# Editing a minibinder against a Gemmatimonadota peroxiredoxin

The target was a peroxiredoxin from Gemmatimonadota.

Target sequence: MTASVAPSAIPAVGSAAPDFTLASTSGEKVTLSALRGRPVLLAFFPLAFTSTCTAELCAFSDDFDVFGERGVHVLPISVDAVPSLKAFKEHYAMKVELLSDFKREASRAYGVLHEERYHSLRAYFLVDAEGVVRWTHVETVPGQHRSNEEILAEVAKLG

Starting binder sequence: MKKFRNKLMEILFDLRQKLAEILEENGGKNSKKIISLLKKLAKFYEFLEEYGDSLSEEEYIEAFIKIIKKIFKSLRRN

This is the structural model for those sequences.
Amino acid sequence: MTASVAPSAIPAVGSAAPDFTLASTSGEKVTLSALRGRPVLLAFFPLAFTSTCTAELCAFSDDFDVFGERGVHVLPISVDAVPSLKAFKEHYAMKVELLSDFKREASRAYGVLHEERYHSLRAYFLVDAEGVVRWTHVETVPGQHRSNEEILAEVAKLG
Amino acid sequence: MKKFRNKLMEILFDLRQKLAEILEENGGKNSKKIISLLKKLAKFYEFLEEYGDSLSEEEYIEAFIKIIKKIFKSLRRN
């Protein structure tokens, strides 16, 4: 039951978000199921220090208070190890905590692991306060990412 | 041949991890150099993302060797 597992499909809207426990840049581990009671935005990104990832995460950081006022936890996730994510966060003075999926377990569970390059695709999962997936998006064009405006519009639909 | 490129990508991740560990352990000493190298590796990854599928195996390996040499040369200078 714990042996090699076939790649998971991307969780459908309306399904339970796969749980995980990941190390973070705060030094604390983050377990998704421990965050029930508030919506969570999972923002998978390929690789720290790339231009698109930098722009995306700096935008999350710039609007940190806006997401906070809407009650949503923003959790960017990549396969980078914690020291790399700490360097990334510190260099750009980011307000958001970053999660390390170094073992690729979350990326695999969410069906967003790149089959040949072993990093995640750029993908978004909005998880409501009960742990249900309410919105998903996977980028297929390098250099594209969702704007905070688009993401906040999806958050507003939660109600 | 795609498996060989996966192995090269693993080396890229290992190098990025090592650079970040050096930065963390040194308390920020030489931080500008290490950050510059991390950004250089990220730009190389972006090059591979955009153009890698159009490269022959020889071109791919040569590009990888060039970036590795550049990183090590930078680390040797002081």
């Amino acid at each position: 039951m714990t042996a090699s597992v076939a790649p998971s499909a991307i969780p459908a809207v309306g399904s339970a978000a796969p749980d995980f426990t990941l190390a973070s840049t705060s030094g604390e581990k983050v377990t998704l199921s421990a965050l029930r009671g508030r919506p969570v935005l999972l923002a998978f990104f390929p690789l720290a220090f790339t231009s698109t990832c930098t722009a995306e995460l700096c935008a999350f950081s710039d609007d940190f208070d806006v997401f906070g006022e809407r009650g949503v936890h923003v959790l960017p996730i990549s396969v980078d190890a914690v020291p790399s994510l700490k360097a990334f966060k510190e260099h750009y003075a980011m307000k958001v905590e970053l999660l390390s999926d170094f073992k690729r377990e979350a990326s695999r569970a969410y069906g967003v692991l790149h089959e040949e390059r072993y990093h995640s695709l750029r993908a978004y999962f909005l998880v409501d306060a009960e742990g249900v997936v309410r919105w998903t998006h996977v980028e297929t064009v390098p250099g594209q990412h969702r704007s905070n405006e688009e993401i906040l519009a999806e958050v507003a639909k939660l109600g | 041949m795609k498996k060989f490129r996966n192995k090269l990508m693993e080396i890229l991740f290992d190098l990025r991890q090592k650079l970040a560990e050096i930065l963390e352990e040194n308390g920020g000493k030489n931080s500008k150099k290490i950050i510059s190298l991390l950004k250089k590796l990220a730009k190389f990854y972006e090059f591979l993302e955009e153009y890698g599928d159009s490269l022959s195996e020889e071109e791919y390996i040569e590009a990888f060797i060039k970036i590795i040499k550049k990183i090590f040369k930078s680390l040797r200078r002081n």

All structures and outcomes described here were computed predictions, not measurements.

## 1. R16W

Arg16, in the binder's first helix, formed a salt bridge with target Asp80 and a hydrogen bond to the backbone of target Ala48. With tryptophan there, the variant was a far poorer predicted binder than the starting design, which remained the reference. It could not be placed reliably on the target, perhaps because a rigid indole did not fit where the flexible arginine had.

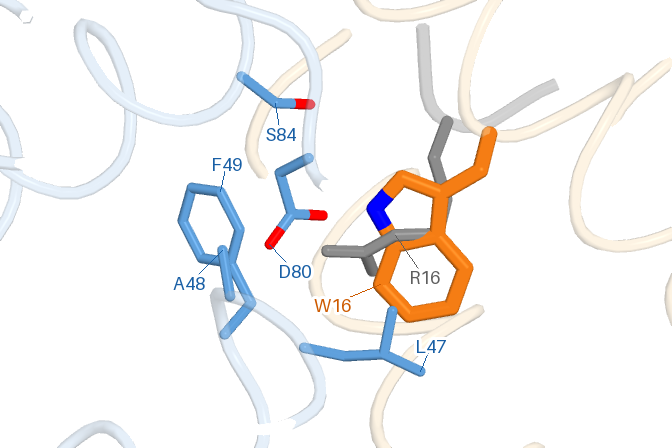
R16W is shown with the old side chain in gray, the new one in orange, and target Leu47, Ala48, Phe49, Asp80 and Ser84 in blue. The close-ups each come from a single predicted structure, whose polar contacts are dashed; the description keeps to bonds found in a majority of the models.

## 2. Q17Y

The next binder residue, Gln17, rested against target Ala81. Tyrosine left predicted affinity about the same, and the reference stood. The ring lay on the same alanine and found no further partner, so its extra surface apparently went unused.

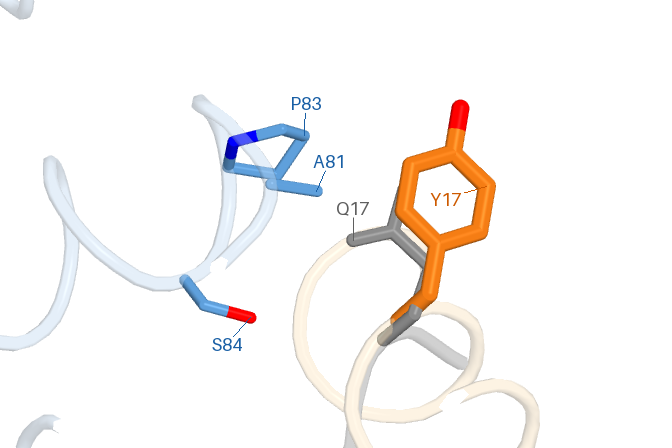
Q17Y is shown beside target Ala81, Pro83 and Ser84.

## 3. K2Q/M9L/E46Y

In the first helix, Lys2 formed a salt bridge with target Glu116, and Met9 grazed target Arg117. In the second, Glu46 lay against target Thr50 and hydrogen-bonded to the backbone and side chain of target Ser51. The predicted effect was strongly negative, and the edits were dropped. No dependable binding mode emerged. Removing polar anchors from both helices was a plausible cause, though no single edit could be blamed.

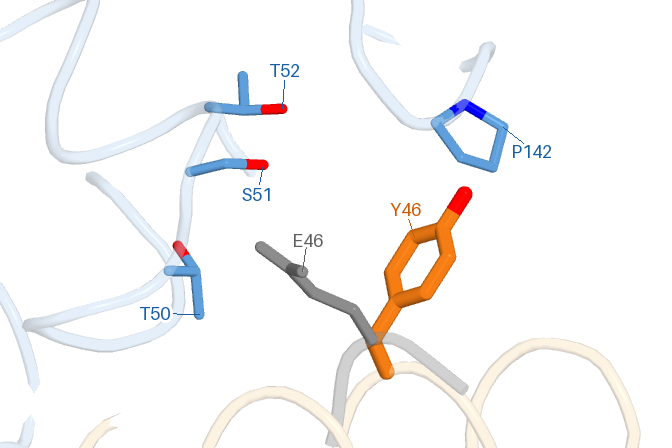
E46Y is shown with target Thr50, Ser51, Thr52 and Pro142.

## 4. I35V/E46Y/E49T

Along the second helix, Ile35 touched target Phe49 and His91, Glu46 held target Thr50 and Ser51, and Glu49 met target Pro142. This variant came out far behind in the prediction and was discarded.

Val35 kept both partners, and Thr49 reached target Arg117 and His119, but Tyr46 only brushed target Pro142. Binder Asn6 and Ala42 also lost contacts. As in variant 3, suspicion fell on losing the carboxylate at 46, a good acceptor for the serine's backbone amide and hydroxyl.

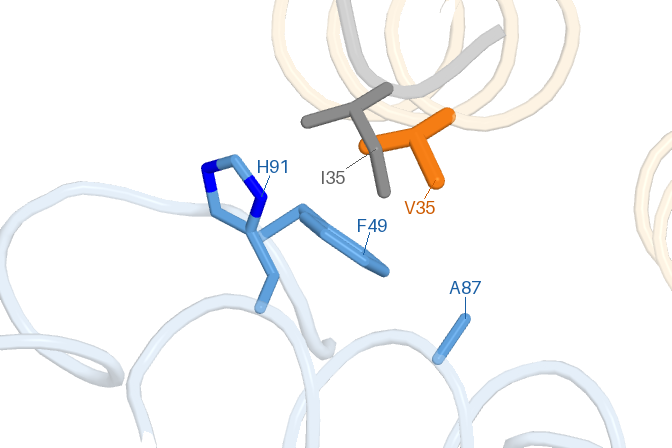
I35V is shown against target Phe49, Ala87 and His91.

## 5. F13W/Y45L/L48Y

Phe13, in the first helix, sat against target Leu47, Val79 and His119. In the second, Tyr45 touched target Leu47 and Arg117 and hydrogen-bonded to His119, while binder Leu48 skimmed that arginine. Predicted affinity decreased, so the reference was unchanged.

Trp13 added target Tyr118 and a hydrogen bond to the backbone of target Arg117, which binder Tyr48 also contacted. Leu45, however, kept only target Leu47, and binder Glu46 lost its bond to the target Ser51 backbone. The losses may have outweighed the added aromatic contact.

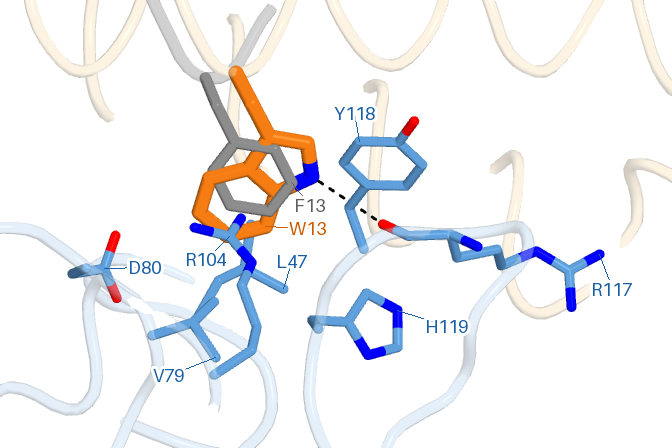
F13W is shown among target Leu47, Val79, Arg117, Tyr118 and His119.

## 6. E21R/L23F/E46Q

Late in the first helix, Glu21 leaned on target Pro83 and Leu23 just reached target Ala87; Glu46 supplied the second helix's bonds to target Ser51. The variant was a poorer predicted binder and was set aside. Phe23 gained contact with target Ala87 and Glu90, but Arg21 nearly left the proline, and Gln46 kept only target Thr50. Even a similarly sized amide failed to hold the serine, again suggesting that the carboxylate mattered.

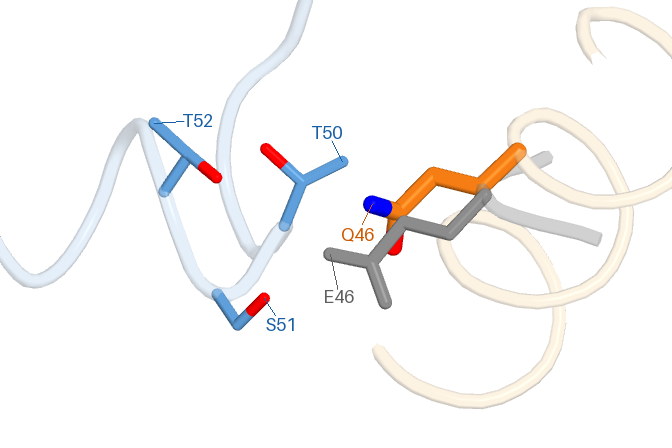
E46Q is shown next to target Thr50, Ser51 and Thr52.

## 7. L38M

Leu38, in the second helix, lay against target Phe49. Methionine came out level in the prediction and was not adopted. It preserved that contact and also reached target Ser84, so either nonpolar chain seemed adequate to cover the ring.

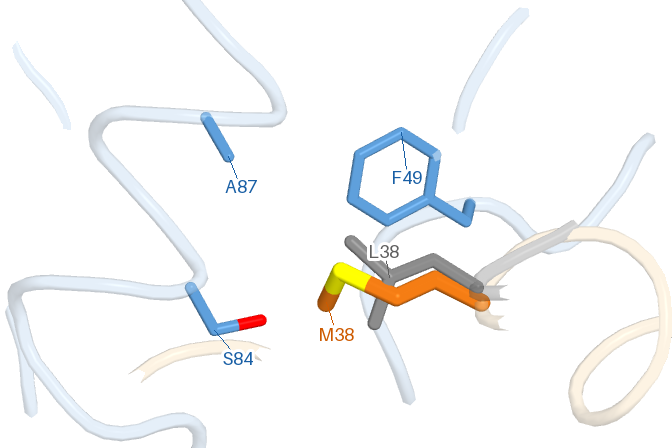
L38M is shown with target Phe49, Ser84 and Ala87.

## 8. F13Y/Q17W/Y45W

Binder Phe13 and Tyr45 both touched target Leu47 and His119, while Gln17 met target Ala81. The combined predicted effect was neutral, leaving the reference in place.

Tyr13 kept the leucine but traded target Val79 and His119 for a hydrogen bond to the Arg117 backbone. Trp17 added target Phe102, and Trp45 added target Pro46 and Thr50 while losing the Arg117 contact and the His119 hydrogen bond. Gains and losses may have cancelled.

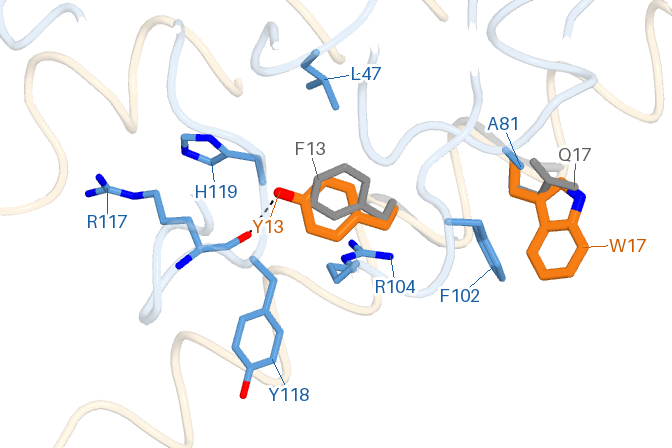
F13Y and Q17W are shown with target Leu47, Ala81, Phe102, Arg117 and His119.

## 9. F13M/Q17R/E49Q

Phe13 occupied the patch formed by target Leu47, Val79 and His119, Gln17 touched target Ala81, and Glu49 touched target Pro142. Predicted affinity hardly moved, and none of the edits was kept. Met13 retained only the leucine, Arg17 extended to target Phe102, and Gln49 stayed on the proline. The longer reach at 17 possibly offset the thinner packing at 13.

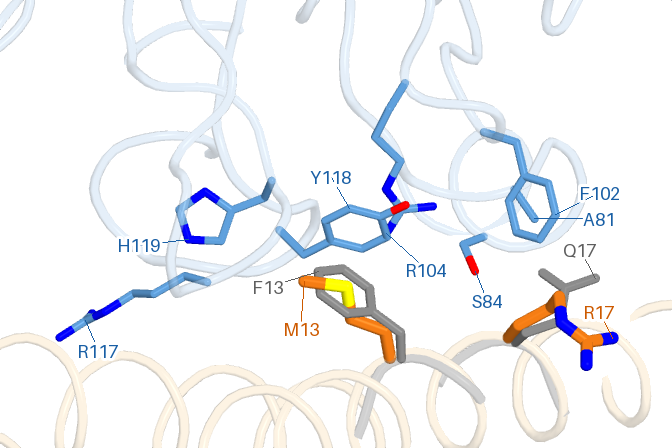
F13M and Q17R are shown near target Ala81, Phe102, Tyr118 and His119.

## 10. N6G/L38F/E49K

Asn6, early in the first helix, contacted target Glu116, while binder Leu38 and Glu49 lay on target Phe49 and Pro142, respectively. The variant fell behind in the prediction and was dropped.

Gly6 made only glancing contact, Phe38 added target Ser84, and Lys49 moved to target Arg117. Glycine tends to destabilize helices, and lysine beside arginine brings like charges together; either could have contributed.

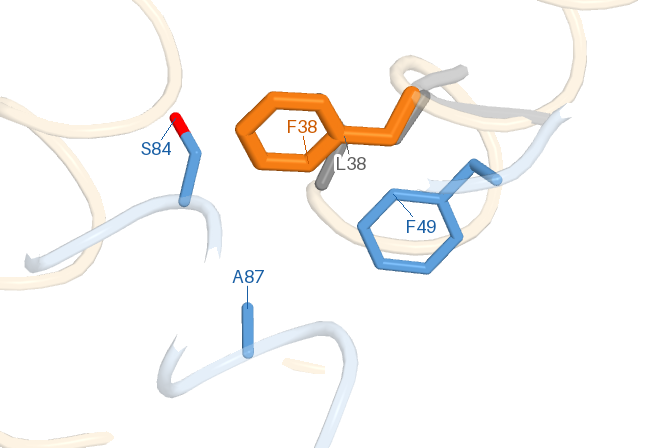
L38F is shown beside target Phe49, Ser84 and Ala87.

## 11. R16M

Arg16 tied the first helix to target Asp80 and the Ala48 backbone. The predicted effect of methionine was positive, and this variant became the reference.

Met16 gave up both polar interactions and settled on target Leu47, while binder Phe13 gained contact with target Asp80 and Phe102. Taken with R16W, this suggested a site suited to a slender, flexible, nonpolar chain. The arginine's salt bridge may not have repaid the cost of stripping water from its charge.

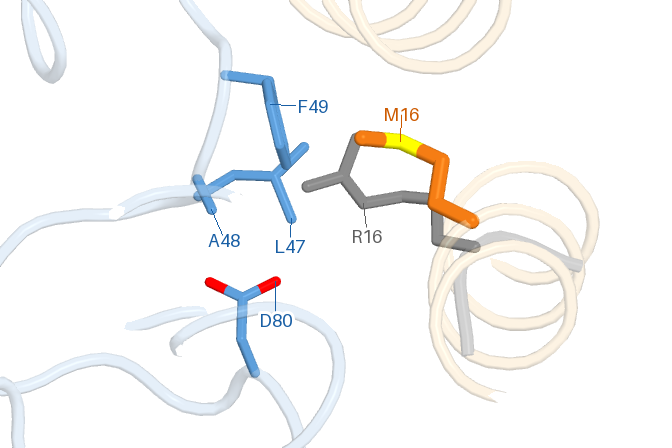
R16M is shown with target Leu47, Ala48, Phe49 and Asp80.

## 12. Y45D

In the new reference, Tyr45 of the second helix touched target Leu47 and His119 and hydrogen-bonded to the histidine. Aspartate gave a better predicted binder, so Y45D was carried forward with R16M.

Asp45 kept the leucine contact and the hydrogen bond. Elsewhere, binder Arg5 came against target Glu116 and escaped the like charge of target Arg117, while binder Asn6 gained a backbone-to-backbone bond with that glutamate and contact with target Tyr118. The smaller residue may have let the binder reseat, although Phe13 lost target Phe102 and Met16 lost target Leu47.

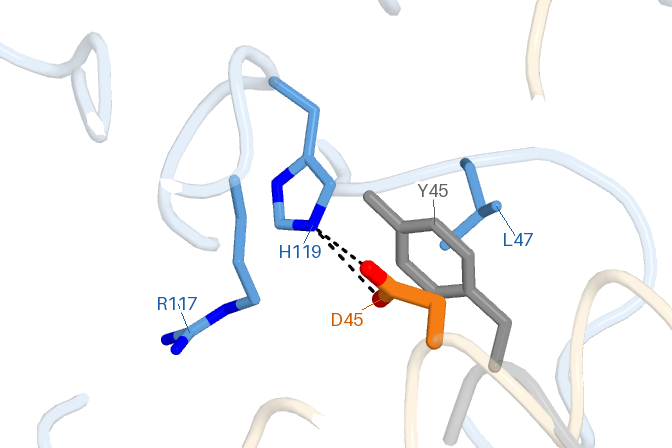
Y45D is shown among target Leu47, Arg117 and His119.

## 13. E49K

Glu49, one turn beyond binder Asp45, now lay against target Arg117 and Pro142. Predicted affinity decreased sharply with lysine, and the reference held. The complex was too uncertain for contacts to be read. Repulsion from the arginine was the likely explanation, consistent with variant 10 and with the tolerance of neutral glutamine in variant 9.

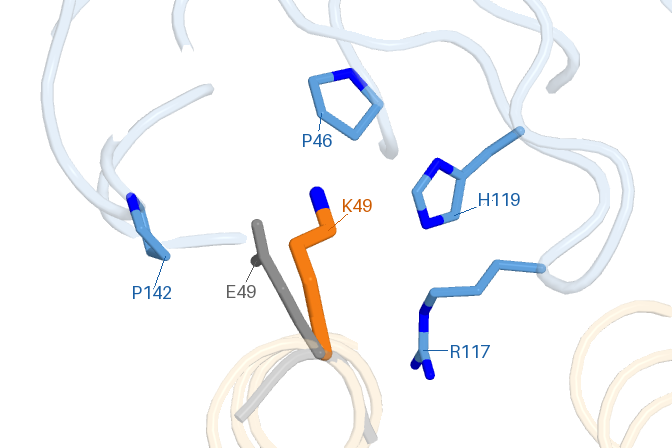
E49K is shown with target Pro46, Arg117, His119 and Pro142.

## 14. L37A

Leu37, in the second helix, had no lasting contact with the target. Shortening it made no appreciable difference to the prediction, and the edit was not retained. Ala37 was equally uninvolved, which probably explained the result, although binder Asp45 picked up some packing against target His119.

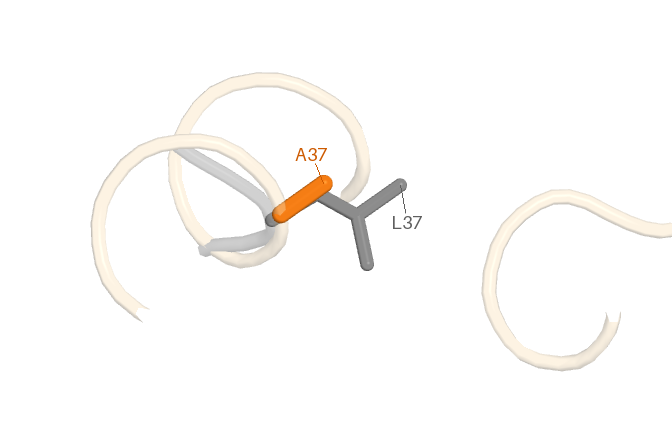
L37A is shown with no target residue near enough to draw.

## 15. E10V/A42K/D53P

Glu10, in the first helix, touched target Tyr118. In the second, Ala42 nestled against target Phe49 and Thr50, and Asp53 lay near the like charge of target Glu116. The variant came out far behind in the prediction and was discarded.

Val10 kept its partner and Pro53 had none. Lys42 reached target Asp80, Ser84 and the Ala48 backbone, but binder Arg5 and Asn6 lost their bonds to target Glu116. The lysine put a charge back about where binder Arg16 had been, which may have been costly despite its new bonds. Proline could also have disturbed the helix.

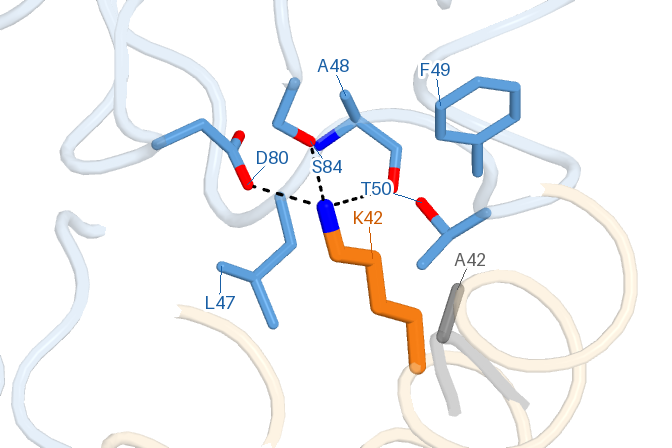
A42K is shown among target Leu47, Ala48, Phe49, Thr50, Asp80 and Ser84.

## 16. G28N

Gly28 sat in the loop between the binder's first two helices, without a regular target partner. The predicted effect of asparagine was negligible, and the reference stayed. Asn28 found no partner either, suggesting that this position contributed little to the interface.

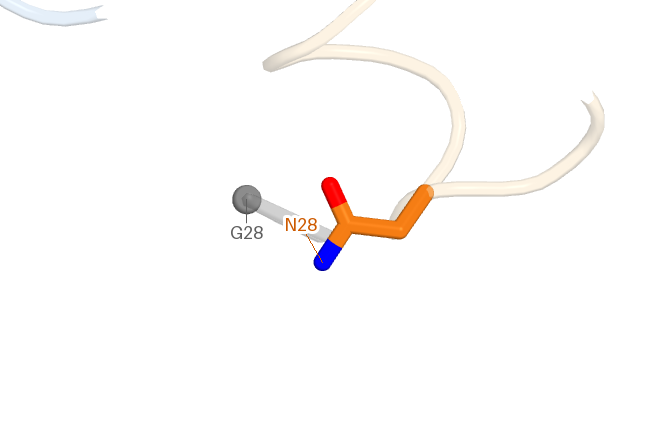
G28N is shown with the old binder laid onto the new pose and no target residue close enough to draw.

## 17. M9Y/L23K/K32D

In the first helix, Met9 lay on target Arg117 and Leu23 grazed target Ala87; Lys32, in the second, made no consistent contact. Predicted affinity increased, and all three edits entered the reference.

Tyr9 stayed on the arginine, Lys23 formed a salt bridge with target Glu90, and Asp32 remained off the interface. Binder Met16 regained target Leu47 and bonded through its backbone to target Ser84. The new charge pair and an aromatic ring beside arginine were both plausible contributors, but neither was tested alone.

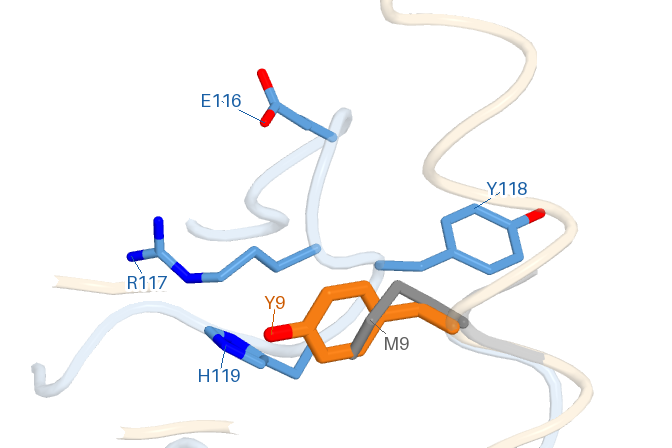
M9Y is shown beside target Glu116, Arg117, Tyr118 and His119.

## 18. L12H

Leu12, in the first helix, only brushed target Leu47. Histidine made the variant a poorer predicted binder and was not kept. His12 pressed more closely on that leucine, while binder Met16 lost its contact there. A polar ring had probably displaced a more suitable nonpolar partner.

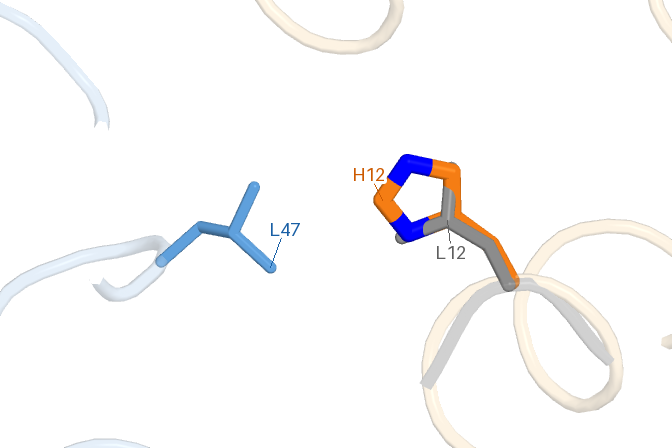
L12H is shown next to target Leu47.

## The final design and what the target favors

The best design was variant 17, carrying M9Y/R16M/L23K/K32D/Y45D. It came out far ahead of the start in the prediction, with a confidently modelled interface.

Final binder sequence: MKKFRNKLYEILFDLMQKLAEIKEENGGKNSDKIISLLKKLAKFDEFLEEYGDSLSEEEYIEAFIKIIKKIFKSLRRN

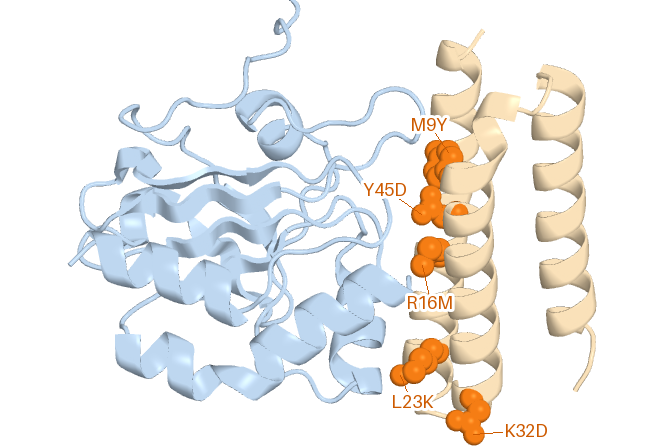
The whole final complex is shown with the target in pale blue, the binder in pale orange, and side chains that differ from the start as orange spheres.

The predictions favored a nonpolar center, with binder Phe13 and Met16 over target Leu47, and binder Ile35, Leu38 and Ala42 around target Phe49. Single edits supported flexible methionine over arginine or tryptophan at 16, and small, acidic aspartate over tyrosine at 45. Position 38 accepted methionine, and 17 tolerated several side chains.

Around that center, the predictions favored complementary polar groups: binder Lys2 and Arg5 with target Glu116, Lys23 with target Glu90, Glu49 with target Arg117, and Glu46 hydrogen-bonded to target Ser51. The clearest things to avoid were tryptophan at 16, lysine at 49 and histidine at 12. Replacing Glu46 or putting lysine at 42 also looked unfavorable, though both were seen only alongside other edits.